Target, a putative TM nitroreductase from Anaerosporobacter: MDMYEAIWRRKSIYHYNMEALDEQMLRNIRAFLDRQILIKEDCKVDYAILCQLEQKKPIMNELGVEAPYFMVIYEHEVERYYLNAGYLLGQLSLYITSKGLGSCFVNMSFGKRGKGDKRIIAALAFGKPKTSSRLEPHKPKRIPIDYLCVYKEEVSQDIKKVMKAASVSPSCMNSQPWRFVVYHNRIHIFLKKDRMIKKWFHSEQMVDMGFMLSNLLMEAENLWLTTTIDYVDNLVEKPVKNYVYILSVVFE

Starting nanobody, numbered sequentially along the chain: QVQLVESGGGLVQPGGSLRLSCAASRSIFDALLTGWYRQAPGKERESVASHLRRTTIIYADSVKGRFTISRDNAKNTVYLQMNSLKPEDTAVYYCTTRYPEELELSWGQGTQVTVSS

Co-folded model of the target and the binder:
């Protein structure tokens, strides 16, 4: 299974064999992460892989997932950092799936773990799934694609496939905060703000958007669609209540 | 490793055009990144245009709409078409690549572009 097929095979795995992965597999995962090309190459993501098997205390998370490994994202104050971090988590999720392993995107309830009292914002739990997890009917409720997308023009079958790939992305609390305005040759991407979520969750929603962008761009690549990432100034002349413009993907 | 040889730089008037070329000694189809950076006098090196993996293209905000990156996989050549040139575009332009096994970018020697009346 390659990473393109992994878009459609990936699901949240809640139960893992609590055993170490093979040393070569761990080296491959670390090399994959170290060599990733990010959508903002000059914005490095501050991450670590934590091994639960080496910890006396459980690595706490909102979902209560027990896994042998967690790839964690530390907080940072750089423009588009959280978008870039979500993209990296998305890429890792596809790589993990392509190797026959399972993963779960989780919110972190960690204390100050890692370097210099920096907070952990998000993580990907991963490991070998238990056989019973493969049989579990954990299908998250998805918002219908016609609800996520406002089509301004008729679009190709390829663009419809790209939108479907984006729509199957995991998100914090299954919030699915992405909204799309779609033309025949471009997609404008918006974050839907939830008025009941406090300001600090906006950073986690940017991680969600980056994860989704990973799926979107990978499916476009699978279909050999040439894309340009564009940050259009003043796309919305007046603020639209509860929506934030993030970026556009332009097709040739 | 990969050798990158830039050409096509020179002196041009504002509003003019140049086309930069970069010949690579290794297949650019296999690269994770092929692209162009620039460094103006007294400034840090900055990304201009990048081609990520097969199909994703990213431009710096200062050049979008004026510059176009392209490549010819059969010739292992990366191009930068620069139109509507401004004095602010004056810099040494570097071709760059990164392959899956590498942790850092590879660089050419650079080609000077000067935009002056």
């Amino acid at each position: 299974m390659d990473m393109y097929e992994a878009i459609w095979r990936r699901k949240s795995i809640y139960h893992y064999n609590m055993e170490a992965l093979d040393e070569q597999m761990l080296r491959n995962i670390r090399a994959f992460l170290d060599r990733q090309i990010l959508i903002k190459e000059d914005c490095k993501v501050d991450y670590a892989i934590l091994c639960q098997l080496e910890q006396k205390k459980p690595i706490m998370n909102e979902l209560g997932v027990e896994a042998p490994y967690f790839m964690v994202i530390y907080e940072h104050e750089v423009e588009r950092y959280y978008l870039n971090a979500g993209y990296l988590l998305g890429q890792l999720s596809l790589y993990i799936t392509s190797k026959g392993l399972g993963s779960c995107f989780v919110n972190m309830s960690f204390g100050k773990r890692g370097k210099g009292d920096k907070r952990i914002i998000a993580a990907l739990a991963f490991g070998k799934p238990k056989t019973s997890s493969r049989l579990e009917p954990h299908k998250p409720k998805r918002i219908p694609i016609d609800y996520l997308c406002v089509y301004k023009e008729e679009v190709s079958q390829d663009i419809k496939k790209v939108m479907k790939a984006a729509s199957v992305s995991p998100s914090c609390m299954n919030s699915q905060p992405w909204r799309f305005v779609v033309y025949h040759n471009r997609i404008h991407i918006f974050l839907k703000k939830d008025r009941m979520i406090k300001k600090w969750f906006h950073s986690e929603q940017m991680v969600d958007m980056g994860f989704m962008l990973s799926n979107l761009l990978m499916e476009a690549e699978n279909l050999w669609l040439t894309t340009t990432i564009d940050y259009v100034d003043n796309l919305v002349e007046k603020p639209v209540k509860n929506y934030v413009y993030i970026l556009s993907v332009v097709f040739e | 490793q990969v050798q990158l040889v830039e050409s096509g730089g020179g002196l041009v008037q504002p509003g003019g055009s140049l086309r930069l070329s970069c010949a690579a000694s290794r297949s650019i189809f296999d690269a994770l990144l092929t692209g162009w950076y620039r460094q103006a006098p007294g400034k840090e090196r900055e990304s201009v245009a990048s081609h990520l993996r097969r199909t994703t293209i990213i431009y710096a905000d200062s050049v979008k709409g004026r510059f176009t990156i392209s490549r010819d996989n059969a010739k292992n050549t990366v191009y930068l078409q620069m139109n509507s040139l401004k004095p602010e575009d004056t810099a040494v332009y570097y071709c760059t690549t990164r392959y899956p096994e590498e942790l850092e970018l590879s660089w050419g020697q650079g080609t000077q572009v000067t935009v002056s009346s």

All structures and binding changes were computed, and none was confirmed by measurement.

Step 1 swapped L to F at position 32 and I to T at position 58. The predicted verdict was strongly detrimental. In CDR1, L32 had only grazed target R35 and I37, while I58 in CDR2 had rested against target I39 and I229. The variant had no reliable pose, so added bulk at 32 could not be separated from lost hydrophobic surface at 58.

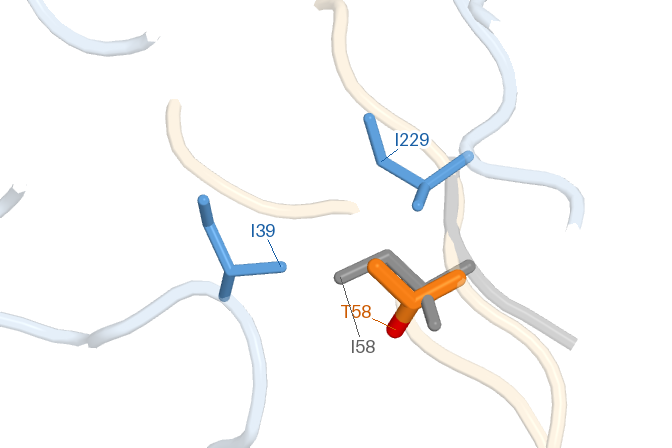
I to T at position 58 beside target I39 and I229, with the old side chain gray, the new one orange and target residues blue. Each close-up shows one of several predicted models, with close polar atoms joined by dashes; a bond that most other predictions lack is treated as absent in the text.

In step 2, R to K at position 54 and E to P at position 104 seemed highly favorable to predicted binding, and this became the parent. K54 in CDR2 still lay against target E221 and W224 but lacked the arginine's hydrogen bond and packing with target Y4. CDR3 position 104 made no lasting contact either way. Binder Y37 gained a hydrogen bond to target E41, T56 reached target L217, and T55 traded target T226 for E221. Neither swap could be credited alone.

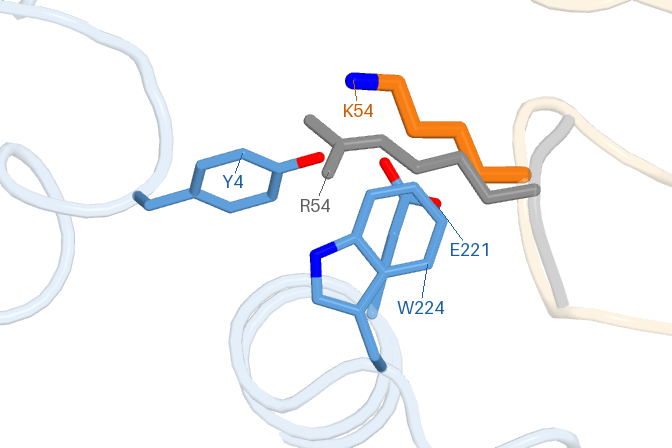
R to K at position 54, with target Y4, E221 and W224.

After step 3, T to S at position 55, the modelled interface was plausibly far less stable. Serine kept the backbone pairing with target T227 and the contact with E221, but lost the packing on W224 and L225 and the hydrogen bond to the L225 backbone. Binder K54 also left W224. Threonine's methyl group probably helped seat this part of CDR2.

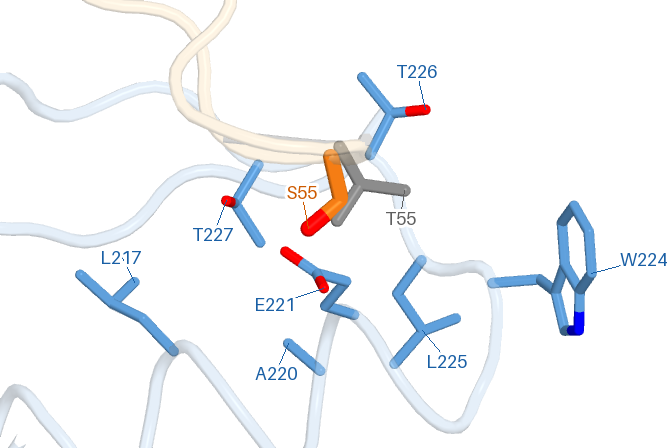
T to S at position 55, with target E221, W224, L225 and T227.

Step 4, T to H at position 55 and E to D at position 101: a much worse predicted binder. No dependable pose emerged. E101 in CDR3 had merely brushed target R35, so the likelier cause was a bulky ring in threonine's snug site, though the pair left this unproven.

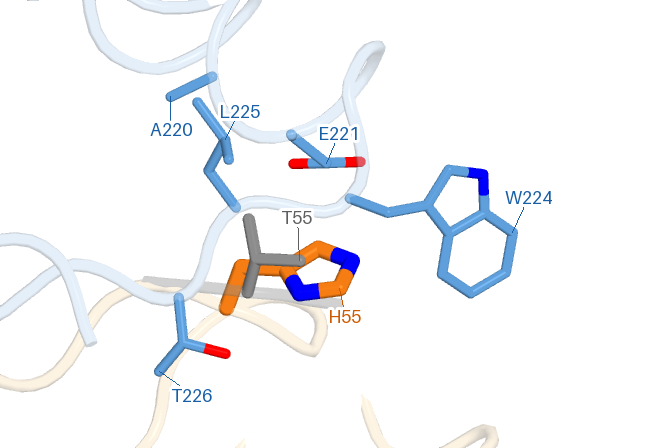
T to H at position 55, with target E221, W224, L225 and T226.

Carrying R to A at position 98 and E to L at position 102, the step 5 binder was expected to attach far less firmly. R98 had lain along target R35 and I37 and hydrogen-bonded to the R35 backbone, and the backbone of E102 had also bonded to R35. Neither replacement held a contact, suggesting that CDR3 had lost its grip there.

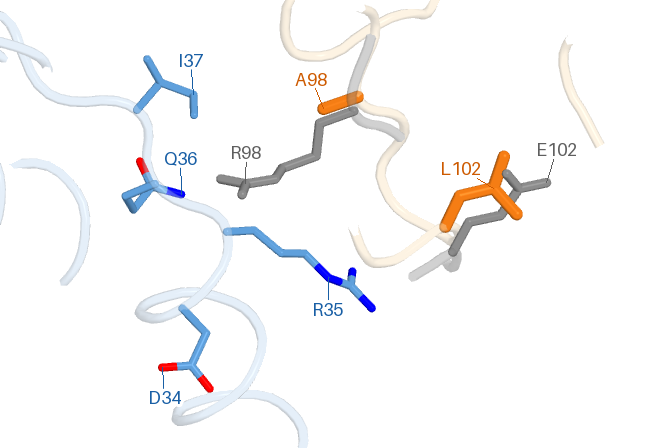
R to A at position 98 and E to L at position 102, near target R35 and I37.

Given I to E at position 57 in step 6, predicted binding dropped sharply. I57 had paired its backbone with target T227 and I229, like an added β-strand, while its side chain covered T226 and T228. The variant found no credible pose. Glutamate favors strands less and is costly to bury, either of which might have disrupted the pairing.

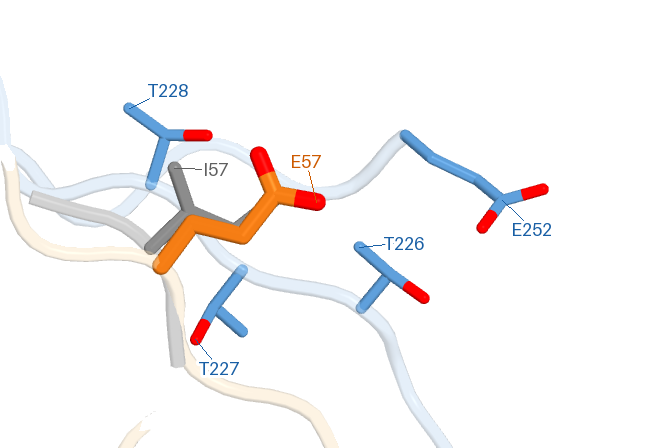
I to E at position 57, with target T226, T227, T228 and E252.

Step 7 tested K to R at position 54 with P to S at position 100; the computed verdict was strongly detrimental. Arginine regained the hydrogen bond to target Y4 and formed a salt bridge with E221, while S100 lost the backbone hydrogen bond that P100 had made to target R35. Proline may have held CDR3 in shape, or arginine may have fitted less well despite its added bonds.

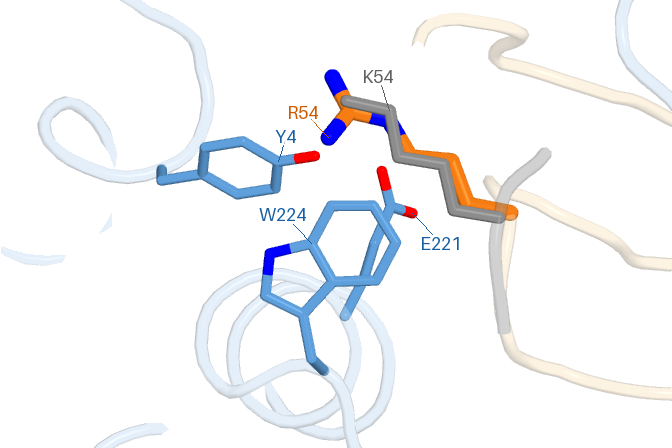
K to R at position 54, with target Y4, E221 and W224.

In step 8, L to Y at position 33 and I to D at position 58 appeared very unfavorable to predicted binding. L33 had leaned on target I37, and I58 on target I39 and I229. No trustworthy pose remained. A larger ring or a charge among these isoleucines could each have been responsible.

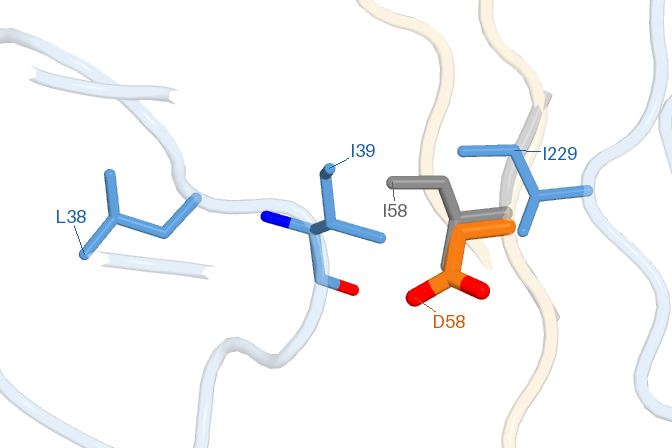
I to D at position 58, laid onto the parent's pose, with target L38, I39 and I229.

After step 9, L to A at position 52 and T to I at position 56, the computed interface was plausibly much less stable. A52 still touched target I37, and I56 kept target L217 but lost I229. Binder D61 gained a salt bridge to target R80, but Y37 lost its bond to target E41, K54 its packing on E221, and T55 its bond to the L225 backbone. The two size changes may have shifted CDR2.

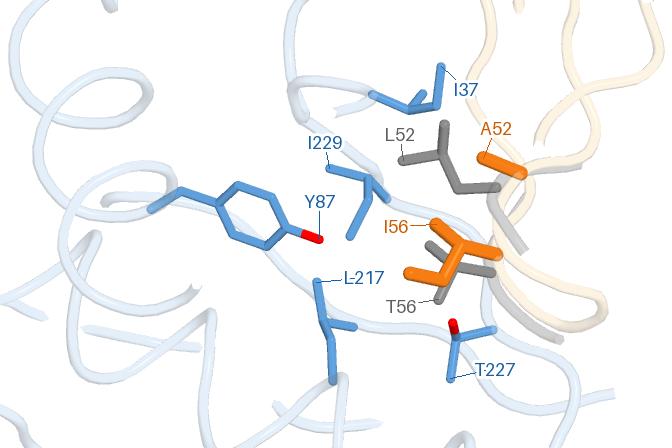
L to A at position 52 and T to I at position 56, with target I37, L217 and I229.

Step 10, L to I at position 52: a better predicted binder, and the new parent. Isoleucine met target I37 as leucine had. Binder S50 gained a hydrogen bond to target E41, T55 a contact with T226, and D61 a salt bridge to R80, while T56 left I229. Branching nearer the backbone may have steadied CDR2 while preserving hydrophobic bulk.

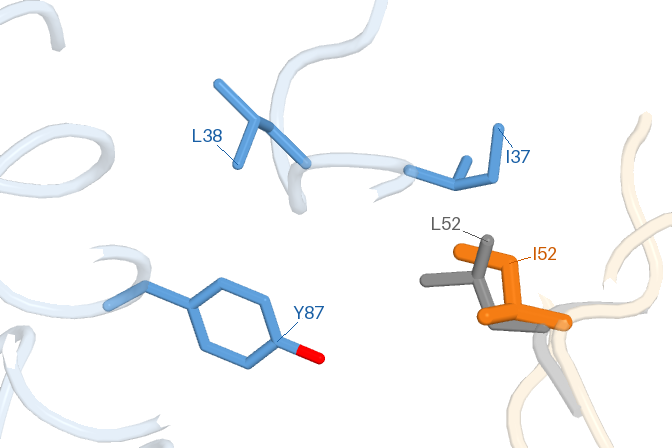
L to I at position 52, with target I37, L38 and Y87.

With K to V at position 54, the step 11 binder was predicted to hold far less firmly. Lysine had stretched along target E221 and W224, and the valine variant had no convincing pose. Valine probably lacked both the reach to cover the tryptophan and the positive charge to complement the glutamate.

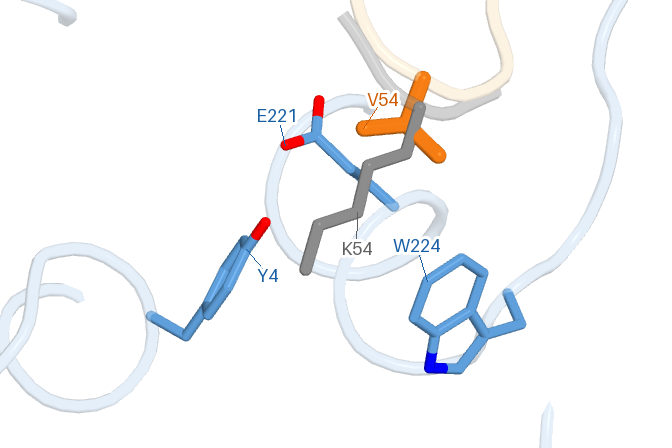
K to V at position 54, with target Y4, E221 and W224.

Given E to Y at position 101 in step 12, modelled binding dropped. Both residues only skimmed target R35, and binder K64 switched its salt bridge from target D233 to D230. The contacts did not explain the loss, although removing a negative charge near R35 may have contributed.

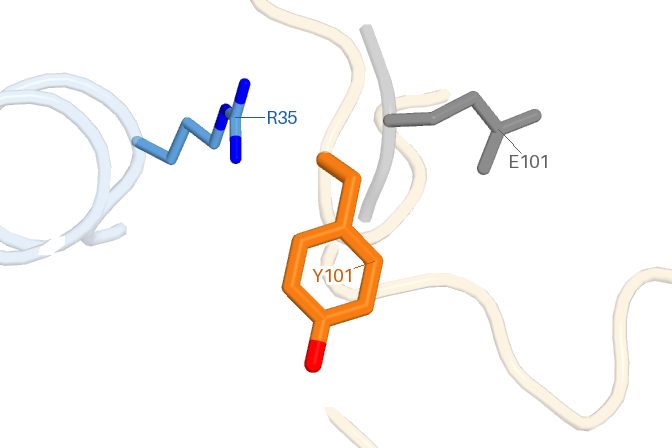
E to Y at position 101, with target R35.

Step 13 tested T to N at position 55 with I to V at position 57; the predicted verdict was strongly detrimental. Both kept their backbone pairing, but N55 lost all of threonine's packing and its bond to the target L225 backbone, and V57 no longer reached target T226. Binder S47 and S50 also released target E41. Backbone pairing apparently needed well-fitted side chains to support it.

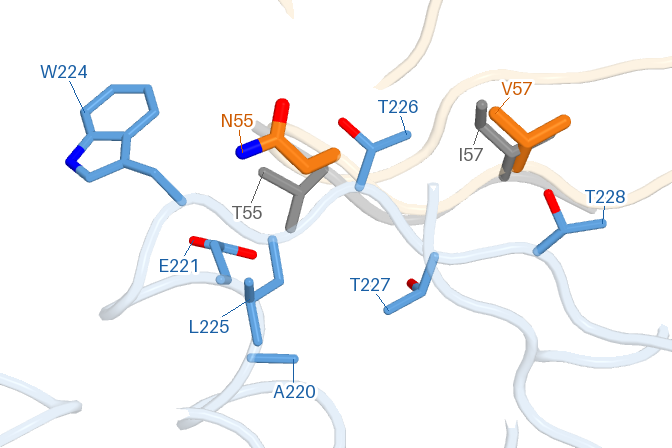
T to N at position 55 and I to V at position 57, with target W224, L225, T226, T227 and T228.

In step 14, I to Q at position 58 and Y to H at position 59 seemed inconsequential for predicted binding, and the parent was kept. Q58 retained target I39 but lost E41 and I229, and H59 only grazed target T228, which tyrosine had covered. Binder Y37 and T56 picked up packing on target E41 and I229 respectively, perhaps compensating.

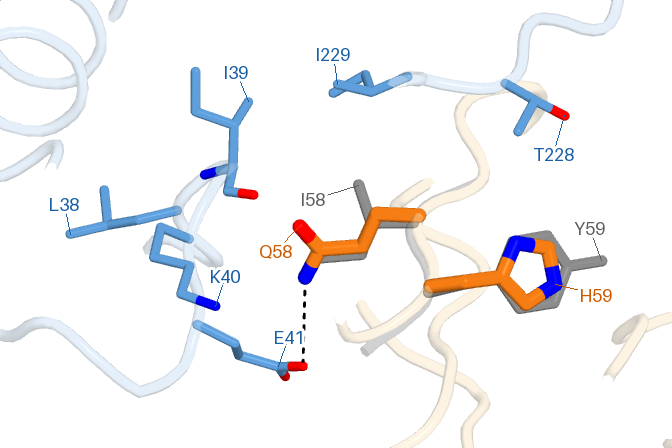
I to Q at position 58 and Y to H at position 59, with target I39, E41, T228 and I229.

After step 15, Y to L at position 99 and E to S at position 102, the modelled interface was plausibly more stable, and both swaps were kept. Position 99 made no lasting contact and 102 only brushed target R35, before and after. In CDR2, R53 lost its bond to target Y87 but reached M218, while K54 and T55 gained backbone hydrogen bonds to target E221 and T227. Any benefit was probably indirect and could not be assigned to one swap.

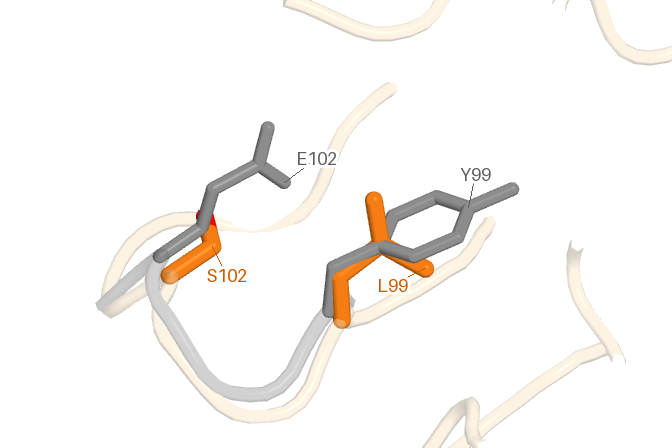
Y to L at position 99 and E to S at position 102, with no target residue close enough to draw.

The best design, predicted to bind far better than the start, carried I52, K54, L99, S102 and P104: QVQLVESGGGLVQPGGSLRLSCAASRSIFDALLTGWYRQAPGKERESVASHIRKTTIIYADSVKGRFTISRDNAKNTVYLQMNSLKPEDTAVYYCTTRLPESLPLSWGQGTQVTVSS

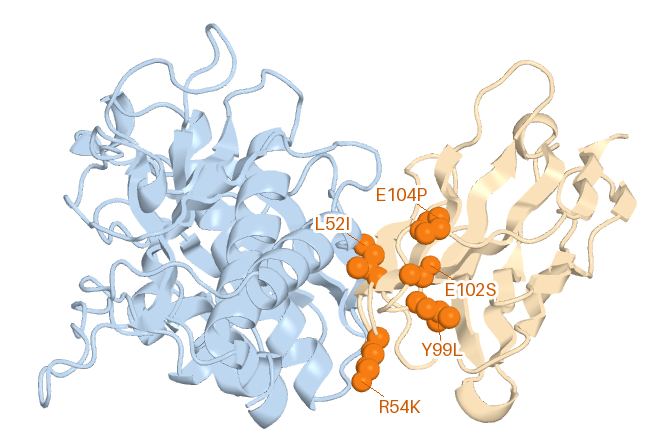
The final complex, with the target pale blue, the binder pale orange and the changed side chains as orange spheres.

The predictions favored a binder whose CDR2 paired with the target strand at T227 to I229, with threonine at 55 against target W224 and L225 and isoleucine at 57 over target T226 and T228. They favored isoleucine at 52 against target I37 and a long, positive side chain at 54 beside target E221 and W224, with lysine in the best designs. Binder R98 and P100 appeared worth keeping beside target R35, although each was only changed in a pair.

The swaps to avoid on these predictions were serine at 55, glutamate at 57, valine at 54 and, less severely, tyrosine at 101. Larger residues at 55, aromatics at 32 or 33, and threonine or aspartate at 58 were suspect from paired swaps only, whereas glutamine at 58 with histidine at 59 was tolerated.